User: What surface does this minibinder cover on its target, an N-acetyltransferase from Alphaproteobacteria?

Target: MTISWVRQPSFEAPELLTERTRLRGHRVSDLDALARMWADENVVRYISGKPSTRQESWARLLRYVGHWRLLGFGYWAIEDRHTGEYLGELGFADFKREMTPSLGGVPEAGWLLAPEVQGRGIATEALTAVLRWADGNFVGDSIAAIFDPAHQRSIRLAARCGFAVQGEAMVAGTQALLMSRRRPLL

Starting binder, 63 residues: MNDYEKLEVLYKEAKARGKSEELIIDIEFGMSQYLKVPAYRTNPRIKKALQDSIAYIARQVRS

Modelled complex:
């Protein structure tokens, strides 16, 4: 039995515009910027914990596009609306994680942001936009997020966007903070 | 004072000073982390991270 994730599947990321960002589908030309971010030890410290190779980043780029094609939802590239600069990525996925408790078919939110966007409200702006898309498009009413419990900056970002603590999780033998967000009634 | 009690003090101060709703959310969330996730009480690295966040919040409340 295949359970639909979204009411109206979009087989590529729909463009979303905010004050300072354009959220769009990934392109082959994003590889250099995406790979640079995933190779930056400081950027990935609380995510993968280890810099990615260019080959791993290529696989990631293809997965972002394929996720939209196969499941009707996924990640957006975050582009500076005025300069065209790649600022990072964010969205939702089914990563098929080995974890306890299981996510039980709840979409997982995630993001990776360039250092220069931190502290400027850009992350909140972009996350708010994709959460609005999620509120209108996901069949379920909950979204999960998983963090290294020490990654307080990202955890606060999630909290300000309506995620609440669910509890602890074990993800591939590592302790994690599990958060969830319910669709607002408004 | 333990970390939860520090957050309770900051909550009262932030309310009294009319601080932003976002700062109130940060304080309430810190309380929730402490109560619901034992690692914030028991794991030195994770506890330290919460303590640093509380220090940041305190600076915002009292600025």

Expert: It covers the target's loop from Asp148 to Ala150, the helix carrying Gln152, Arg156, Ala159 and Arg160, and neighbouring strand residues including Val165 and Glu168. The binder meets them mainly with its second, third and fourth helices. All structures and binding changes here come from computed predictions for each variant, with nothing measured.

User: How would you characterise the impact of the binder mutation p.Gln51Glu on the bound state?

Expert: The predicted bound state is essentially unaltered. Position 51, on the binder's fourth helix, makes no lasting target contact as glutamine or glutamate, so the new charge has no evident partner. The starting design remains the current lead.

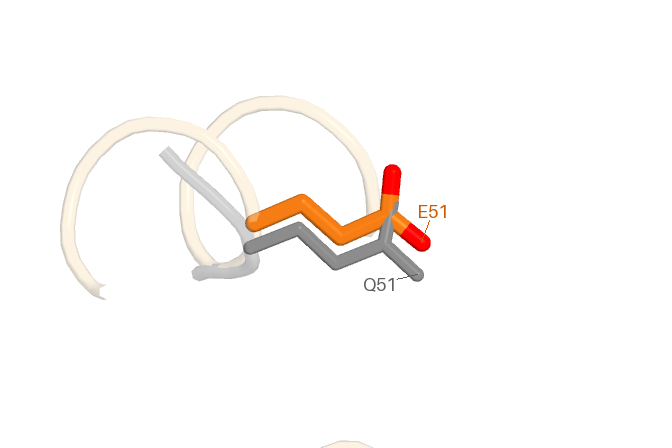
The p.Gln51Glu site, with the old side chain gray and the new one orange; target residues, blue in close-ups, are too distant to appear. Here and below, any dashes link polar atoms that lie close in one sampled model; the description keeps to bonds found in a majority of the models.

User: Is p.Glu28Asn/p.Ser53Asp bad news for binding?

Expert: No, it's good news in the prediction, and this mutant becomes the current lead. On the fourth helix, Asp53 still rests against target Gln152 and replaces serine's hydrogen bond to target Arg156 with a salt bridge. Binder Lys36 gains a hydrogen bond to the target's Val165 backbone, while binder Tyr40 loses one to Gln152. Position 28, on the second helix, has no stable target contact either way, but neither mutation can take sole credit.

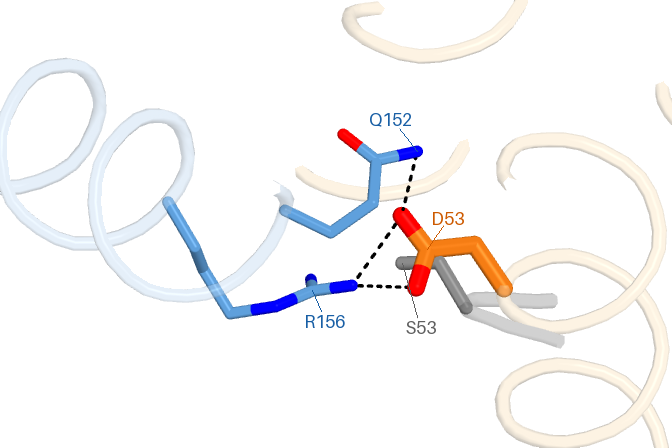
The p.Ser53Asp mutation beside target Gln152 and Arg156.

User: Suppose someone swaps in p.Asp26Gln/p.Val37Arg. Is that an upgrade?

Expert: No, a large predicted downgrade. In the current lead, second-helix Asp26 forms salt bridges with target Arg156 and Arg160, and loop residue Val37 lies against target Gly167 and Glu168. The mutant cannot be placed reliably, so its contacts are unknown. A long, charged arginine may fit poorly where valine sits, though the two mutations' effects cannot be separated.

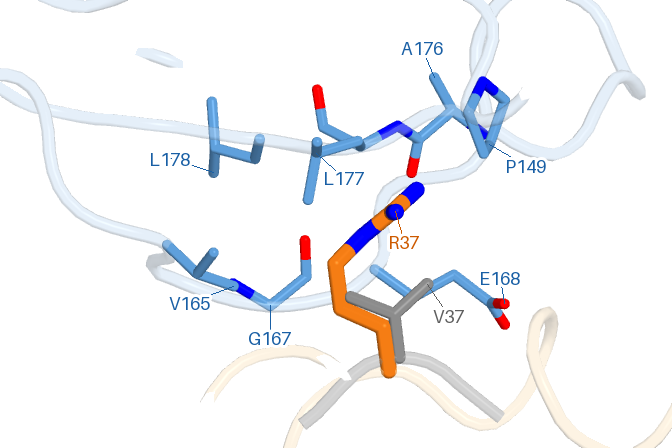
The p.Val37Arg mutation laid onto the earlier design's pose, near target Val165, Gly167, Glu168 and Leu177.

User: What does p.Tyr40Val/p.Asp53Leu do to the bound state?

Expert: The modelled bound state is destabilised. Tyr40, on the binder's third helix, leans on target Pro149 and hydrogen-bonds to its backbone; the shorter valine does neither. Binder Leu53 gives up the salt bridge and only grazes target Gln152 and Arg156. Either loss could matter, and new packing elsewhere, on target Arg156 and Leu177, apparently fails to compensate.

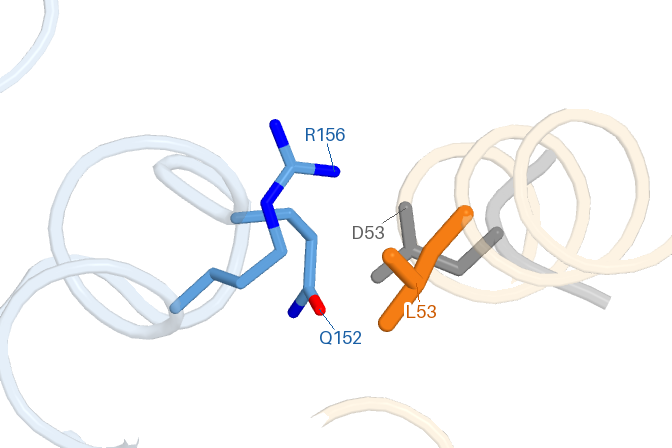
The p.Asp53Leu mutation with target Gln152 and Arg156.

User: Does p.Arg45Met spell bad news for binding?

Expert: Yes, binding is predicted to weaken. Arg45, on the binder's fourth helix, forms a salt bridge with target Asp148. Methionine is long but uncharged and finds no consistent contact, which suggests that the charge pair matters.

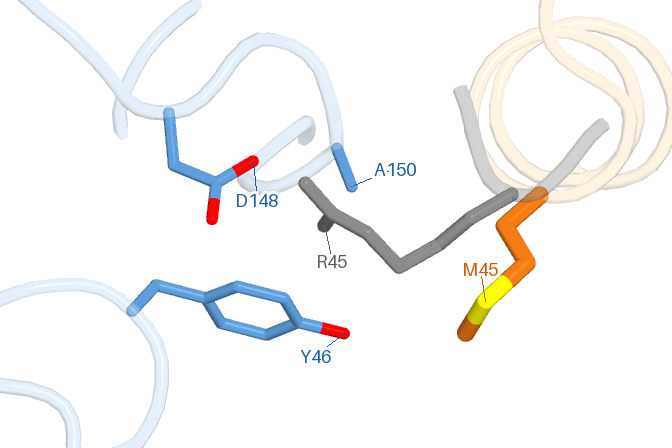
The p.Arg45Met mutation near target Tyr46, Asp148 and Ala150.

User: Would p.Phe29Trp/p.Arg45Gly be an upgrade?

Expert: No, a steep downgrade in predicted binding. Phe29, on the binder's second helix, covers a hydrophobic patch of target Ile155, Ala159, Val165 and Met179. The larger tryptophan leaves Ile155 and adds target Phe163 and Ala164. Binder Gly45 loses the bridge to target Asp148 and may also loosen its helix, so tryptophan's own effect is unclear.

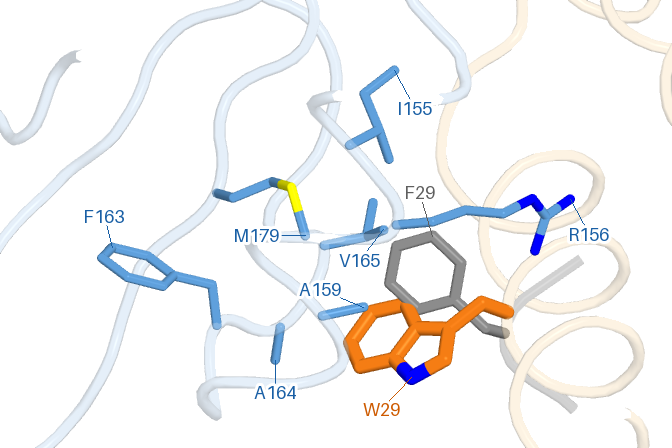
The p.Phe29Trp mutation among target residues including Ile155, Ala159, Phe163, Val165 and Met179.

User: How does p.Glu22Leu/p.Ser32Gln affect the bound state?

Expert: Its computed stability is about the same, so the current lead stays. Both positions lie on the binder's second helix. Leu22 drops glutamate's marginal contact with target Arg160, while Gln32 settles against target Val165, which serine only brushes. These changes may be minor, or they may cancel.

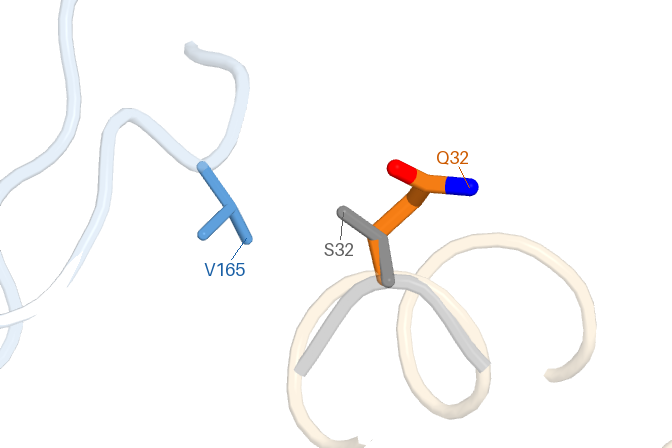
The p.Ser32Gln mutation next to target Val165.

User: Is p.Leu50Ser bad news for the binder?

Expert: Yes, very bad news for predicted binding. Leu50, on the fourth helix, only skims target Gln152, so direct contacts don't explain why the mutant has no dependable bound position. Leucine may support the binder's own helix packing in a way that small, polar serine cannot.

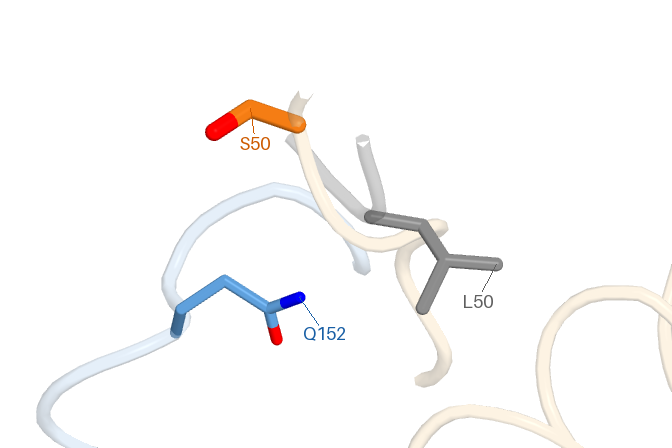
The p.Leu50Ser mutation superimposed on the earlier design's pose, with target Gln152.

User: Suppose p.Lys36Gly/p.Arg45Tyr goes in. Does binding get an upgrade?

Expert: No, the prediction is a major downgrade. On the second helix, Gly36 loses lysine's packing and hydrogen bond with target Val165. Binder Tyr45 reaches target Ala150 but cannot replace the salt bridge to Asp148. Nearby contacts also shift, with binder Tyr40 no longer resting on target Pro149. Both mutations remove polar links, so both may contribute.

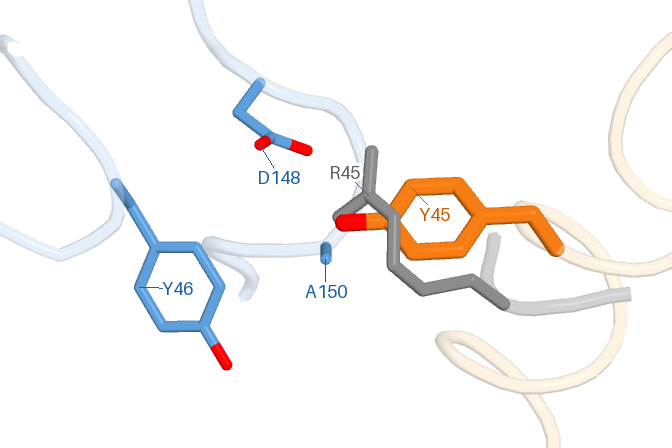
The p.Arg45Tyr mutation alongside target Tyr46, Asp148 and Ala150.

User: How would you characterise the bound state with p.Arg45Lys?

Expert: It is predicted to be destabilised. Lysine keeps the positive charge yet fails to hold target Asp148, and binder Asn43 loses its hydrogen bond to target Gln175. Charge alone seems insufficient: the bridge probably depends on arginine's longer reach and its flat guanidinium group, which can engage both carboxylate oxygens.

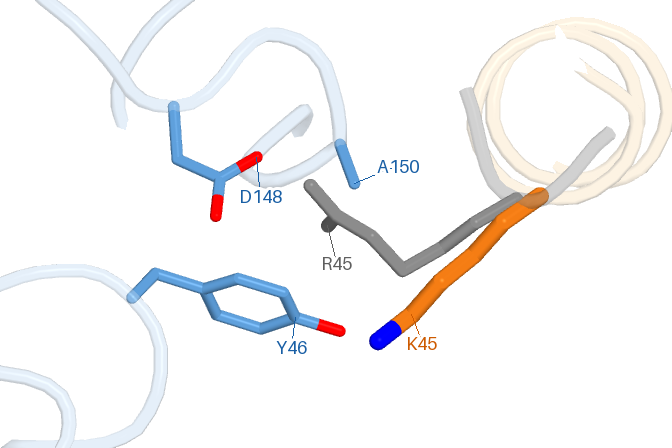
The p.Arg45Lys mutation with target Tyr46, Asp148 and Ala150.

User: Would p.Ala39Lys be bad news for binding?

Expert: Yes, modelled binding is worse. Ala39, on the binder's third helix, hydrogen-bonds through the backbone to target Glu168. Lysine instead forms a salt bridge with Glu168 and presses on target Gln175, which loses its hydrogen bond to binder Asn43. The new charge pair may be worth less than the bonds it displaces.

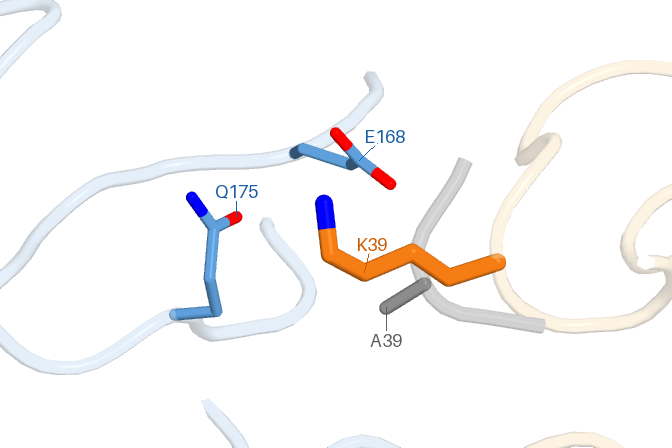
The p.Ala39Lys mutation near target Glu168 and Gln175.

User: Is swapping in p.Val37Ser/p.Ala49His an upgrade?

Expert: No, expected binding drops sharply. Binder Ser37 gains a hydrogen bond to target Glu168 but leaves Gly167. On the fourth helix, His49 lies against target Ala150 and Gln152, without alanine's backbone hydrogen bond to the latter. Binder Arg45 and Asn43 lose their links to target Asp148 and Gln175. Histidine's bulk may push the target loop away, though this pair cannot establish that.

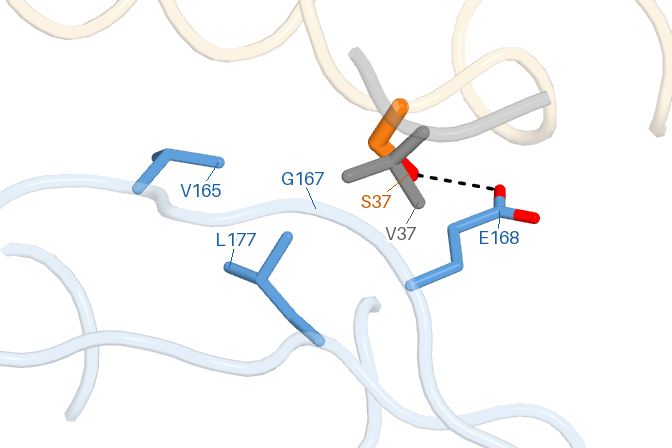
The p.Val37Ser mutation beside target Val165, Gly167, Glu168 and Leu177.

User: What is the impact of p.Asp26Ala on the bound state?

Expert: The predicted bound state is stabilised, making this the current lead. Alanine gives up the salt bridges to target Arg156 and Arg160 and holds no contact in their place, so the contacts don't explain the gain. Its stronger preference for helices may steady the binder. Since those bridges appear dispensable, their loss alone is unlikely to explain the earlier p.Asp26Gln/p.Val37Arg result.

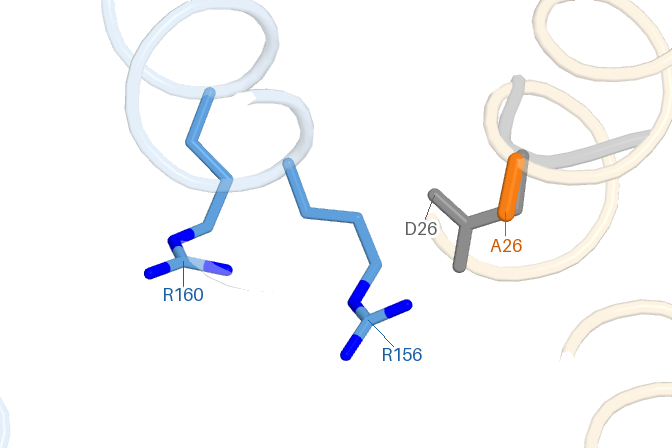
The p.Asp26Ala mutation with target Arg156 and Arg160.

User: Is p.Glu22His/p.Gln33Met bad news?

Expert: Yes, it's bad news for computed binding. Gln33, on the binder's second helix, hydrogen-bonds to target Gln152, whereas methionine makes only glancing contacts with target Gln152, Ile155, Val165 and Leu177. Binder position 22 has no regular partner before or after. The lost hydrogen bond is thus the likelier cause, although it isn't isolated.

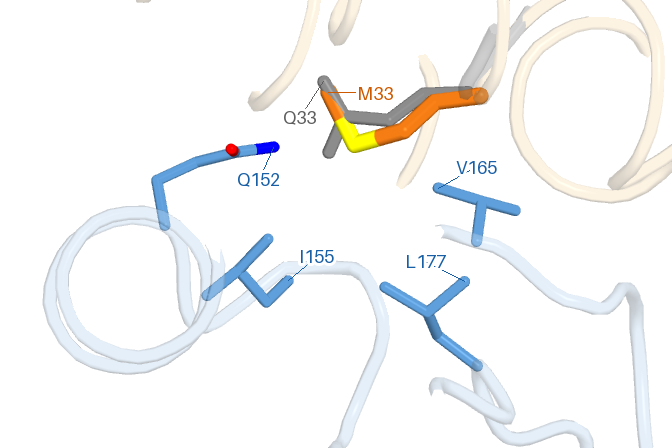
The p.Gln33Met mutation among target Gln152, Ile155, Val165 and Leu177.

User: Suppose the binder carries p.Ala49Gly. Would that be an upgrade?

Expert: No, a severe predicted downgrade. Binder Ala49 nestles against target Ala150 and Gln152, while glycine offers just a backbone hydrogen bond to Gln152. Binder Ala39 and Asn43 also lose hold of target Gln175. Alanine's methyl group probably both fills a small space and keeps the helix firm.

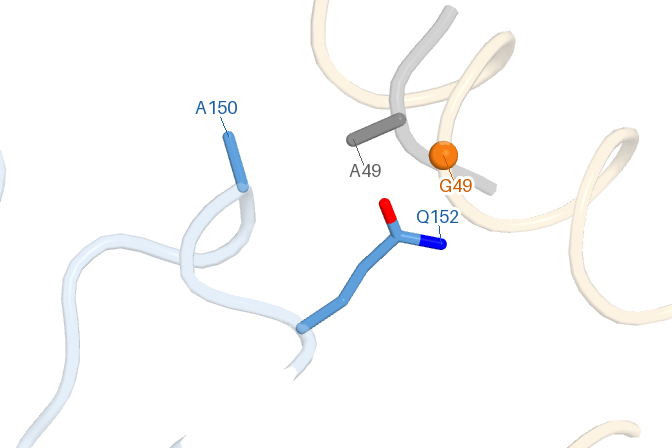
The p.Ala49Gly mutation next to target Ala150 and Gln152.

User: How does the bound state respond to p.Ile25Thr/p.Phe29Val?

Expert: It is stabilised in the prediction, and the mutant becomes the current lead. On the second helix, Thr25 meets target Ala159, where Ile25 has no persistent contact. Binder Val29 keeps only Ala159 from phenylalanine's hydrophobic patch, while binder Glu22 gains packing and a salt bridge with target Arg160. Smaller side chains may let this helix seat differently, but the credit belongs to the pair.

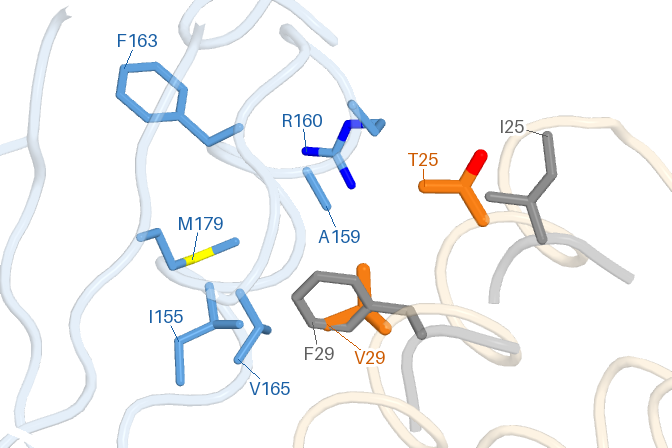
The p.Ile25Thr/p.Phe29Val mutations near target Ile155, Ala159, Arg160, Phe163, Val165 and Met179.

User: Is p.Asp53Ser bad news for binding?

Expert: No, it's good news for predicted binding, and this becomes the current lead. The restored serine stays against target Gln152 and trades the salt bridge with target Arg156 for a hydrogen bond. Binder Tyr56 now rests on Arg156, binder Tyr40 regains its hydrogen bond to Gln152, and binder Val37 reaches target Leu177. Aspartate's earlier gain may therefore belong to its partner p.Glu28Asn, or the preference at 53 may depend on the intervening mutations.

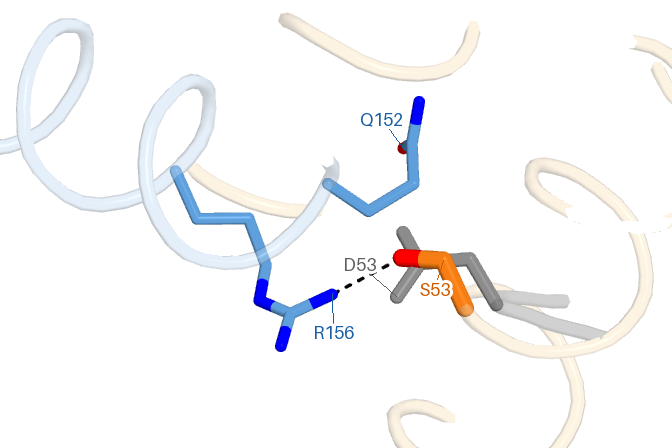
The p.Asp53Ser mutation beside target Gln152 and Arg156.

User: Which design comes out best overall?

Expert: The current lead, carrying p.Ile25Thr/p.Asp26Ala/p.Glu28Asn/p.Phe29Val. It is predicted to bind far better than the starting design, with a confidently modelled interface.

Its sequence: MNDYEKLEVLYKEAKARGKSEELITAINVGMSQYLKVPAYRTNPRIKKALQDSIAYIARQVRS

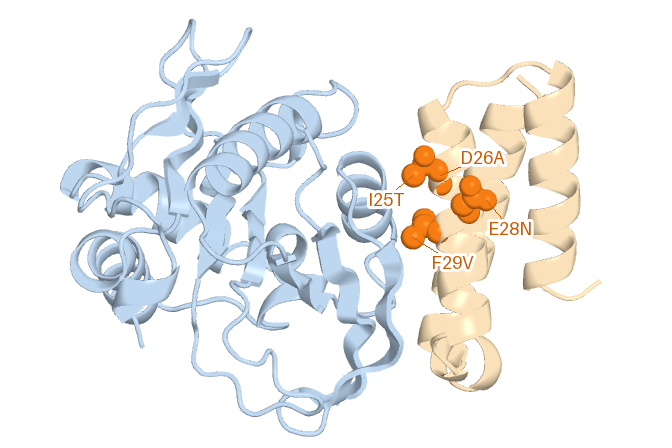
The whole final complex, with the target pale blue, the binder pale orange and side chains that differ from the start as orange spheres.

User: What does this target want from a binder?

Expert: At the target's Asp148 to Ala150 loop, the predictions favor binder Arg45 for its salt bridge and Ala49 for a close fit. They also favor keeping binder Ala39 beside target Glu168, and hydrophobic Leu50, probably for the binder's fold. Evidence from paired mutations, which is less certain, supports binder Tyr40 on target Pro149, a hydrogen-bonding Gln33 at target Gln152, and the binder's Lys36 and Val37 along the target strand.

Facing the target's Arg156 to Arg160 stretch, the predictions favor small, neutral binder side chains: Ala26, Thr25 with Val29 and, in that setting, Ser53. They argue against replacing binder Arg45, even with lysine, and against glycine at 49, serine at 50 or lysine at 39. Nor do they reward pairing every target charge, since modelled binding improves when the salt bridges from binder positions 26 and 53 are given up.